# Meeting an arginine-rich face of a flavin reductase-like domain

What does the binder have to cover? The target is a flavin reductase like domain-containing protein from Pseudomonadota. The face in question combines a helix, several strands and the loops between them. It is rich in arginine, so it carries positive charge, but it also offers aromatic rings, small residues and exposed backbone. A good partner needs acids, nonpolar surface and a close fit, each in the right place.

Structures and outcomes alike are computed: a structure prediction model scores each interface, the scores are compared, and nothing here is measured.

Target sequence: MSWIDQHPDMAGAFDAVATARTVEAQPFREAMSRLGAAVHVITTDGPSGKTGFTATAVCSVSDAPPTLLVCLNRGASSGPVLRGNCVFCVNTLRAGDEIVADTFAGRTQVAREARFDTGQWSKLSTGSPALMSAVVALDCRVTEVKAVASHDIYFGVVEAIHFGPPGAALVYHDRAYKQV

Starting binder sequence: VDFEDTEEFAEAYEVAEEYVREHLEEMKSKSAEDFAESVMQAIFDELFIYFLNYDDEYEDIKKLALQVVRAAKKQ

Modelled complex:
């Protein structure tokens, strides 16, 4: 049950905000490019197949229970696969993994079925591919999916963690890969 | 659903057209194929990091970029 279903007196306020004037998309994208964000590859494997995609829209939600969210563009071909499997692994990339990030973002000529040849992958709890070089790999089970504007938000409880070797993390800032 | 019928296609198409308008001299000095690579990079850079989890569009984006560039070269 959504927050708005539990607070019906707030429904009109949300409708008013949804129709309010907003900034244009271009300045919003510029603003987001300045945030500096960790780069992840989100992977899934299960009854609907194996796939993955590069994302920056990952957020910790709670530690009781350990829960995170991932946002995925509704038009992405990974969506039906992720929804069908209901499991995913968040692989936070390390400096030096730029080619992994680009490959799973569709920026290289690597065919979809060959993308997992980029990097060394294992499995933890859910069967979703876990990147052994990742800063961390957070293996999750979906608990809720919420459609918001152009994206779906996938909430998942964290079932297992792989901690990778020491090293700098990969970030995307100012439209470029950087490390911290 | 065909990529050409998606909202993602429409958004990428607008980015491509805007890039072409902003870089006409570069377009005129390069082949359609060479300039389309610049257009592809602009699409990826504009859309990739914020809203983009386009996980399999290299060839579709290449086709889109070529389409826009070839239309623009015809004037």

This 75-residue binder is the first baseline. Its helix 1 places E8 against the target's N73 and E11 in a salt bridge with the target's R29. Its helix 3 supplies most of the contacts, including F48 against the target's T54, A105 and Y172. The loop after it brings N53, D55 and D56, and helix 4 begins near Y58. What happens when these residues change?

## E8D/F44T/F48L

Let us begin with one shorter acid on helix 1 and two smaller side chains on helix 3. Does E8D/F44T/F48L reduce how well the binder holds onto the target? Yes, the predicted hold is reduced, and the baseline stays. In the baseline, E8 packs on the target's N73, F44 on R107, and F48 on T54, A105 and Y172. The variant has no pose firm enough to read, so its new contacts are unknown. Losing two aromatic rings may cost packing, though the three substitutions cannot be separated.

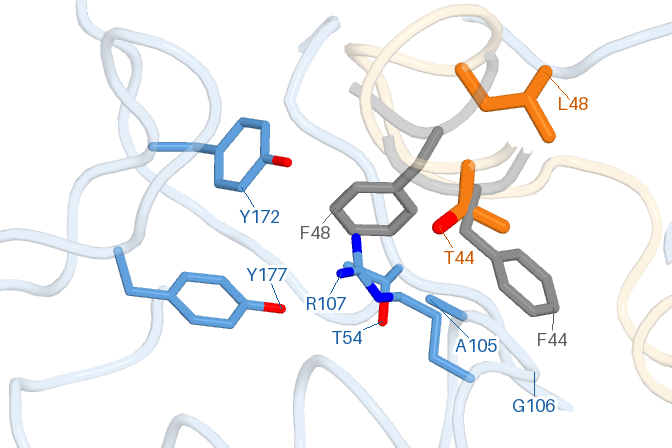
Close-up of F48L and F44T, with the old side chains gray, the new ones orange and the target's residues blue, among them T54, A105, R107 and Y172. In every panel, a dashed line is a polar contact in that particular model; some don't hold up in repeat predictions, and the text doesn't count them.

## L47Y/F48V

Now take two neighbors on helix 3. The L47Y/F48V variant and the baseline bind the target about equally: true or false? False; the variant is predicted to bind worse, and the baseline stays. L47 packs on the target's R29, while F48 reaches T54, A105 and Y172. Again the modelled pose is too uncertain to show what replaces those contacts. Valine is much smaller than phenylalanine and may fill less of the space at 48, but L47Y could share the blame.

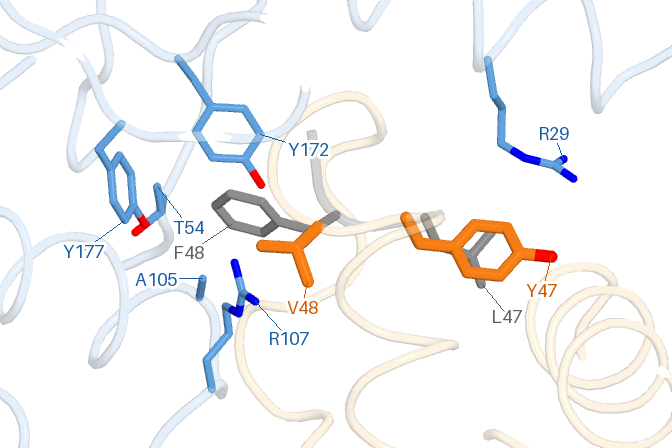
Close-up of F48V and L47Y with the target's R29, T54, A105, R107, Y172 and Y177.

## I49T/Y50H/D55P

After I49T and Y50H near the end of helix 3 and D55P in the loop, how well does this binder bind? Probably about as well as before, so the baseline stays. That is surprising, because D55 bonds to the target's S77 and S78 and forms a salt bridge with R112, whereas P55 only brushes that area. Elsewhere, T49 and H50 each gain a backbone H-bond to the target's T56, and H50 packs on M32 instead of F28. These gains may offset the loss.

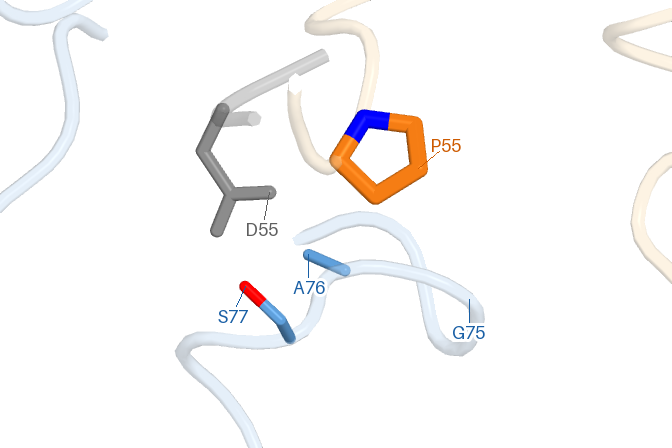
Close-up of D55P, the old binder laid onto the new pose, with the target's G75, A76 and S77.

## E18H/E46D

What does E18H/E46D, one change on helix 1 and one on helix 3, do to binding? It is predicted to weaken it, and the baseline stays. E18 lies only at the edge of contact, near the target's Q26. E46 does more, packing on R29 and forming salt bridges with R29 and R175. No reliable pose shows the new arrangement. One acid is gone and another is shorter, which may suit this positive surface less well, but the pair cannot be split.

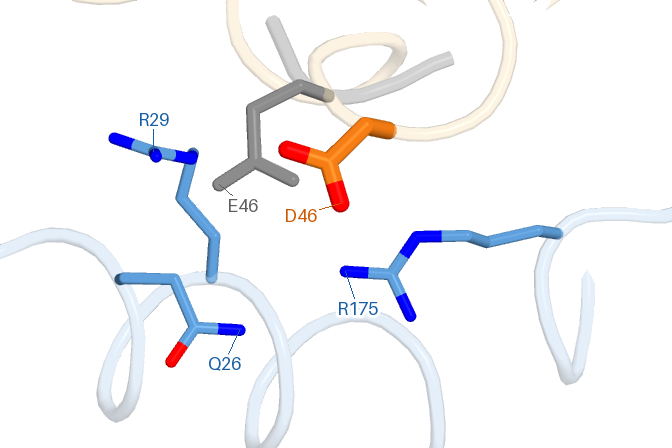
Close-up of E46D with the target's Q26, R29 and R175.

## Q41N/I49L/Y50R

All three of these substitutions sit on helix 3. Does Q41N/I49L/Y50R reduce how well the binder holds onto the target? No, the predicted hold is unaffected, and the baseline stays. Yet contacts disappear: Q41 loses its H-bond to the target's R107, I49 its packing on Y172, and Y50 its packing on F28. R50 finds no lasting partner. The contacts do not explain why the prediction holds steady.

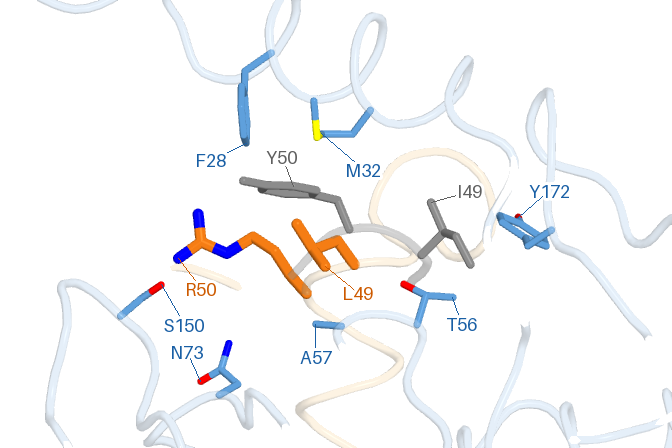
Close-up of I49L and Y50R with the target's F28, M32, T56, A57, N73, S150 and Y172.

## Y50M/N53F/Y58S

Here the changes fall on helix 3, the loop and helix 4. The Y50M/N53F/Y58S variant and the baseline bind about equally: true or false? False; the variant is predicted to bind worse, and the baseline stays. Y50 packs on the target's F28, and Y58 on R107, T108 and Q109. N53 packs on F53, A55 and L72, and its side chain also bonds to the backbone of C71. The variant's pose is too unsure to compare. Phenylalanine cannot make that side-chain H-bond, a possible reason among three changes.

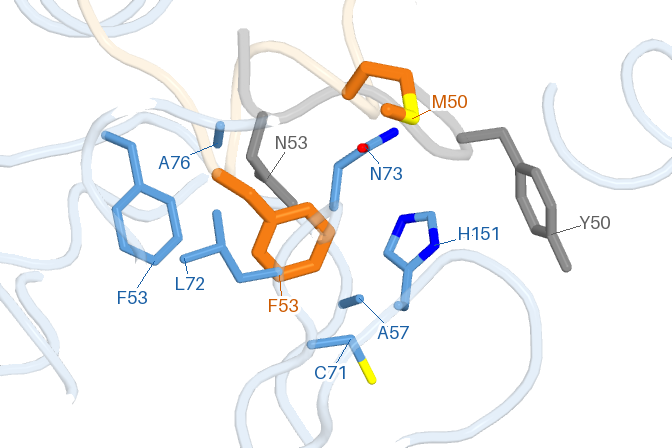
Close-up of N53F and Y50M, the variant laid onto the earlier design's pose, with the target's F53, A57, C71, L72, N73, A76 and H151.

## E8D/Y54F/E57M

After E8D on helix 1 and Y54F and E57M in the loop, how well does this binder bind? Probably about as well as before; the baseline stays. D8 trades packing on the target's N73 for a salt bridge with R29. F54 packs on G106, while position 57, marginal before, now makes no lasting contact. D55 gains a salt bridge with R115 but loses packing on F53 and an H-bond to the backbone of S77. Gains and losses may roughly cancel.

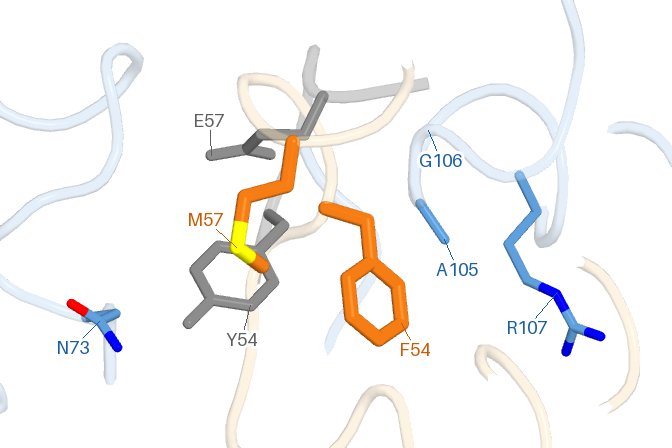
Close-up of Y54F and E57M with the target's N73, A105, G106 and R107.

## E8N/E11I/E46Q

What does E8N/E11I/E46Q do to binding, when three acids on helices 1 and 3 become uncharged? It is predicted to weaken it, and the baseline stays. E11 and E46 both form salt bridges with the target's R29, E46 also pairs with R175, and E8 packs on N73. The new pose cannot be trusted in detail. Still, neither isoleucine nor glutamine can form a salt bridge with arginine, so lost charge pairing is a reasonable inference for the set.

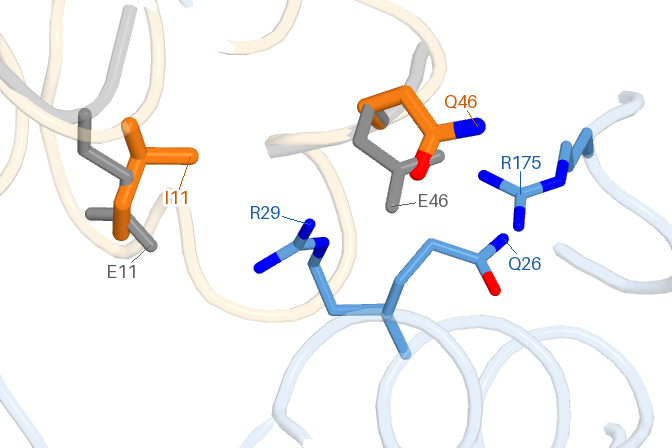
Close-up of E46Q and E11I with the target's Q26, R29 and R175.

## A42R/N53S/D56Y

Consider an arginine on helix 3 with a serine and a tyrosine in the loop. Does A42R/N53S/D56Y reduce how well the binder holds onto the target? No, the predicted hold becomes firmer, and all three substitutions enter the baseline. R42 makes no lasting contact. S53 keeps the packing on the target's F53, A55 and L72 but loses the H-bond to the backbone of C71. Y56 gives up D56's salt bridge with R112, though its backbone now bonds to R115, and D55 gains a salt bridge with R115. That added pairing may help; the contacts do not fully account for the gain.

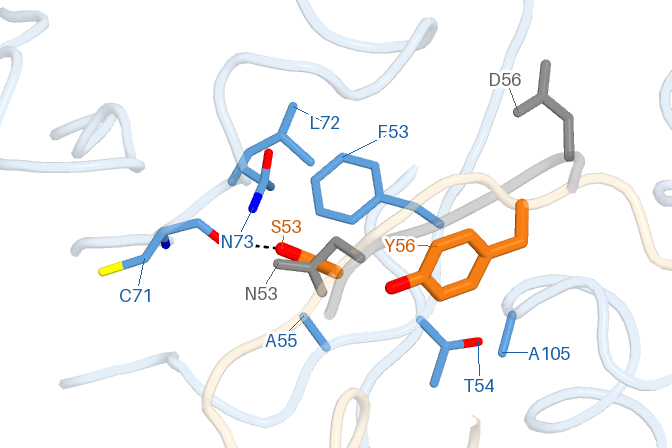
Close-up of N53S and D56Y with the target's F53, T54, A55, C71, L72, N73 and A105.

## F48M/I49S/Y54S

Two neighbors on helix 3 change along with a loop residue. The F48M/I49S/Y54S variant and the baseline bind about equally: true or false? False; the variant is predicted to bind better, and its substitutions join the baseline. M48 keeps the packing on the target's Y172 and Y177. S49 leaves Y172, packs on S33 and shares a backbone-to-backbone H-bond with it. S54 touches little, but neighboring Y56 gains a backbone bond with A105. Small serines may allow a closer backbone approach, though no single change earns the credit.

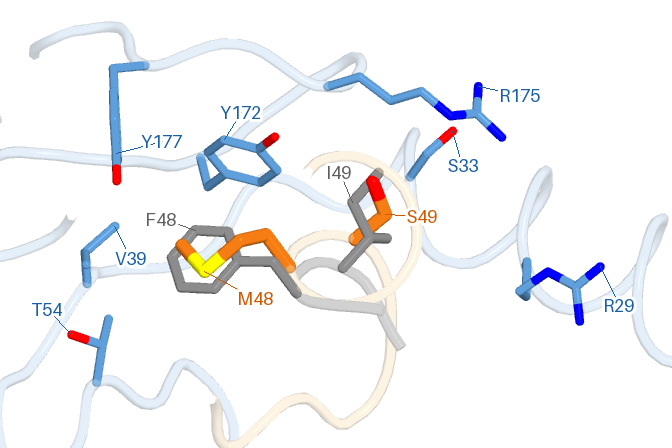
Close-up of I49S and F48M with the target's R29, S33, V39, T54, Y172, R175 and Y177.

## Q41N/L52G/E57D

After Q41N on helix 3 and L52G and E57D in the loop, how well does this binder bind? Probably better than before, and the baseline takes on all three. N41 keeps the H-bond to the target's R107, and D57 keeps the salt bridge with R112. At 52, leucine's slight touch gives way to backbone H-bonds with T56 and A57. Glycine has no bulky side chain to hold the chains apart, a likely contribution to the gain. M48 also packs on V39, while R42 now sits near the like-charged R175.

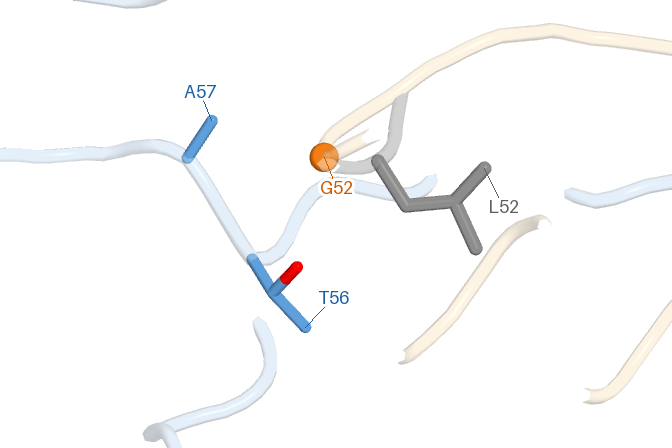
Close-up of L52G with the target's T56 and A57.

## N41S/F51H/Y56W

What does N41S/F51H/Y56W, two changes on helix 3 and one in the loop, do to binding? It is predicted to weaken it, and the baseline stays. S41 loses the H-bond to the target's R107, and M48 no longer packs on Y177. Yet H51 keeps its backbone bond to H151 and adds contacts with N73 and H151, while W56 adds a backbone bond with A105. The contacts give no clear reason for the weaker result.

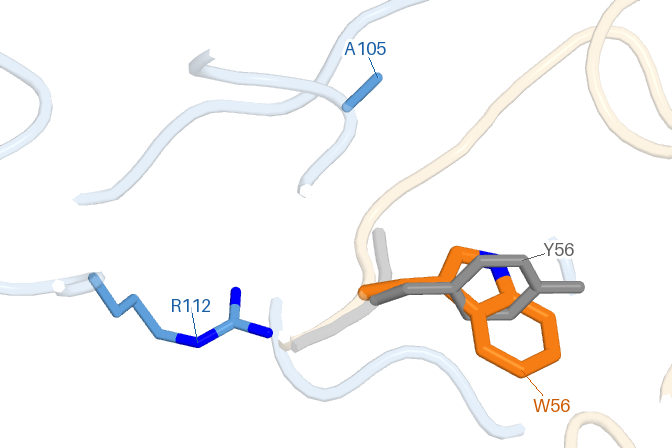
Close-up of Y56W with the target's A105 and R112.

## D45E/S53E

Does D45E/S53E, a longer acid on helix 3 and a new one in the loop, reduce how well the binder holds onto the target? Yes, the predicted hold is reduced, and the baseline stays. E45 still packs on the target's R175 but loses D45's salt bridge with R107 and H-bond to Y172. E53 gains an H-bond to H151 but loses S53's bonds to the backbone of C71 and L72. The longer side chains may fit these spots less neatly.

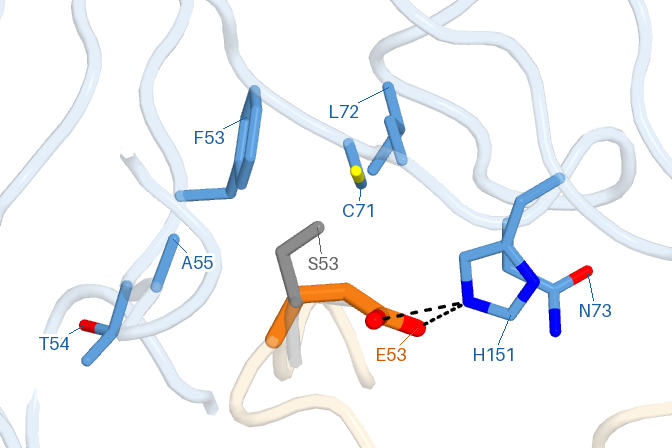
Close-up of S53E with the target's F53, T54, A55, C71, L72, N73 and H151.

## E11I/E22A/E46D

Two acids leave helix 1, and one on helix 3 shortens. The E11I/E22A/E46D variant and the baseline bind about equally: true or false? True, about equally, by prediction; the baseline stays. I11 loses an H-bond to the target's N73, but E8 gains one. D46 keeps the salt bridge with R175 and loses packing on R29. E22 barely meets the target to begin with. The surviving salt bridge may help keep the balance.

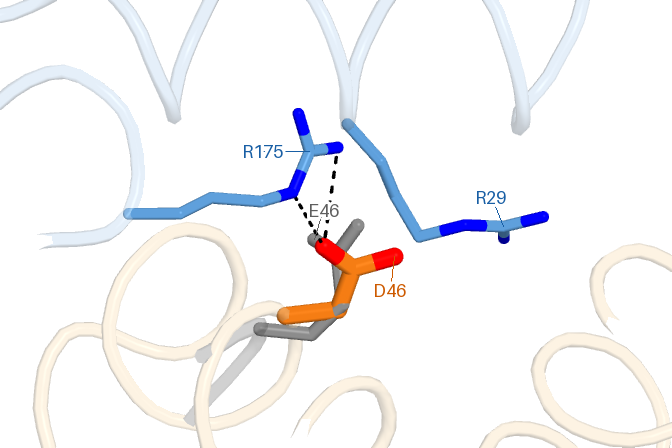
Close-up of E46D with the target's R29 and R175.

## Y50A/Y58L

Two tyrosines now shrink, one on helix 3 and one on helix 4. After Y50A/Y58L, how well does this binder bind? Probably better than before, so both substitutions enter the baseline. A50 stays on the target's R29 and M32 but leaves F28. L58 keeps its backbone bond with G106 and its packing on R107 and Q109, losing only T108. D55 gains a salt bridge with R115 and loses an H-bond to S77. The contact changes are mixed and do not explain the gain.

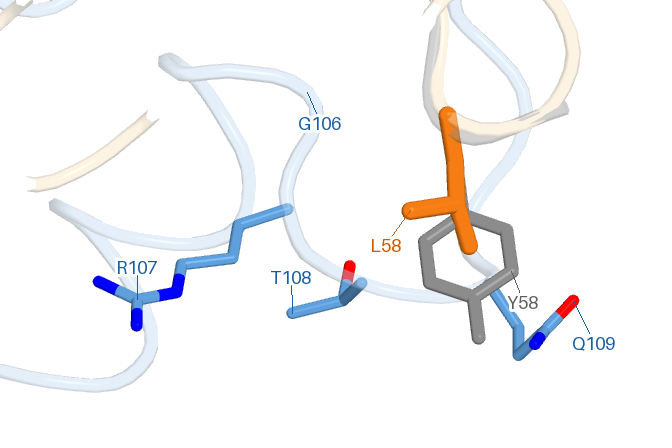
Close-up of Y58L with the target's G106, R107, T108 and Q109.

## N41E/F51H/K62L

What does N41E/F51H/K62L, with two changes on helix 3 and one on helix 4, do to binding? It is predicted to weaken it, and the baseline stays. E41 loses the H-bond to the target's R107 despite its opposite charge. H51 keeps the backbone bond to H151 and packs on it, position 62 makes no lasting contact either way, and D57 loses its salt bridge with R115. That lost pairing may matter, but the three changes remain entangled.

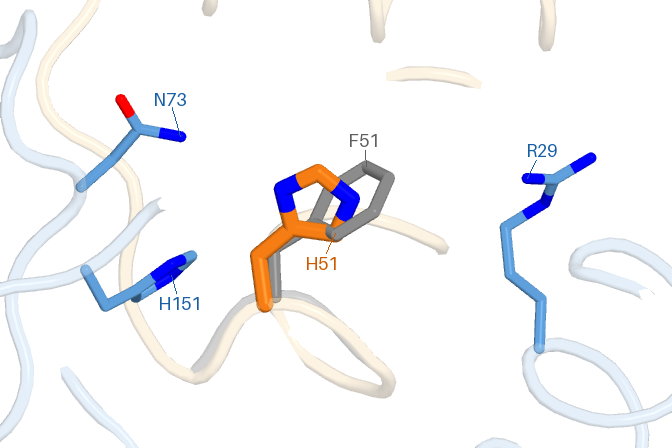
Close-up of F51H with the target's R29, N73 and H151.

## R42D/D45Y/D55Y

Does R42D/D45Y/D55Y, two changes on helix 3 and one in the loop, reduce how well the binder holds onto the target? Yes, the predicted hold is far weaker, and the baseline stays. D45 bonds to the target's Y172 and packs on R175. D55 packs on F53 and A76, bonds to S78, and forms salt bridges with R112 and R115. No dependable pose shows what follows. Tyrosine is much bulkier than aspartate and may not fit at these sites, though the effect belongs to the trio.

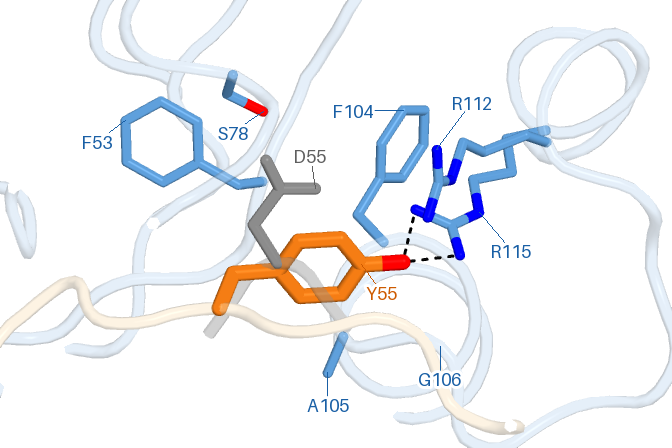
Close-up of D55Y with the target's F53, S78, F104, A105, G106, R112 and R115.

## E8D/F44L/D45S

Finally, helix 1 gets a shorter acid, and helix 3 gets two smaller side chains. The E8D/F44L/D45S variant and the baseline bind about equally: true or false? False; the variant is predicted to bind far worse, and the baseline stays. D8 keeps N73 but loses the target's G75 and A76. L44 keeps R107 and loses G106. S45 retains D45's contacts with Y172 and R175, but N41 loses its H-bond to R107. Smaller side chains may pack less fully, yet these losses look modest beside so large an effect.

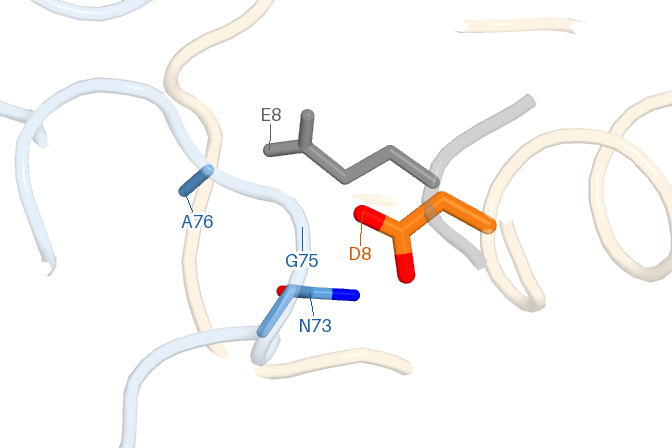
Close-up of E8D with the target's N73, G75 and A76.

## The design that remains

Which design leads at the end? It is the baseline that took in Y50A/Y58L, predicted to bind far better than the starting binder.

Final binder sequence: VDFEDTEEFAEAYEVAEEYVREHLEEMKSKSAEDFAESVMNRIFDELMSAFGSSDYDLEDIKKLALQVVRAAKKQ

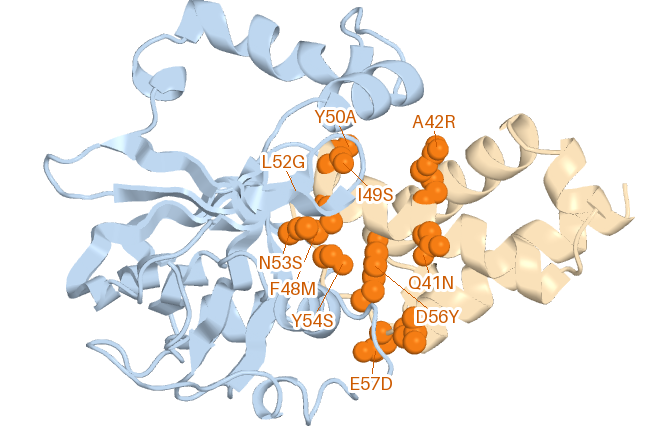
The whole final complex, with the target pale blue, the binder pale orange, and the side chains that differ from the start shown as orange spheres.

## What this target wants from a binder

So what do the predictions favor? First, acids facing the arginines. In the final model, E46 meets the target's R29 and R175, while D55 and D57 meet R112 and R115. Glutamate at 46 looks sound; aspartate is tolerated in one background but not clearly in another, and glutamine appears only in a weaker set. At 55, aspartate makes many contacts, and tyrosine belongs to a far weaker set. Proline holds steady in the starting binder, so the acid is favored there rather than proven essential.

Second, side chains sized to their places. Position 48 favors methionine, against the target's V39, T54, Y172 and Y177, over leucine or valine. Position 44 favors phenylalanine over threonine or leucine. Position 58 does well with leucine and poorly, in company, with serine. Position 50 does well with alanine, though the contacts do not say why.

Third, a slim, polar turn. Glycine at 52 and serines at 49, 53 and 54 accompany gains, and backbone H-bonds support several of these positions. Phenylalanine or glutamate at 53 is best avoided. Asparagine at 41 and aspartate at 45 are the safer choices, since the replacements tried for them in later baselines all sit in weaker variants. The same caution covers histidine at 51, which always arrives together with a change at 41.

Most of these substitutions were tried in company, so each lesson is a lean, not a law. Would the final design really bind? Only an experiment can say.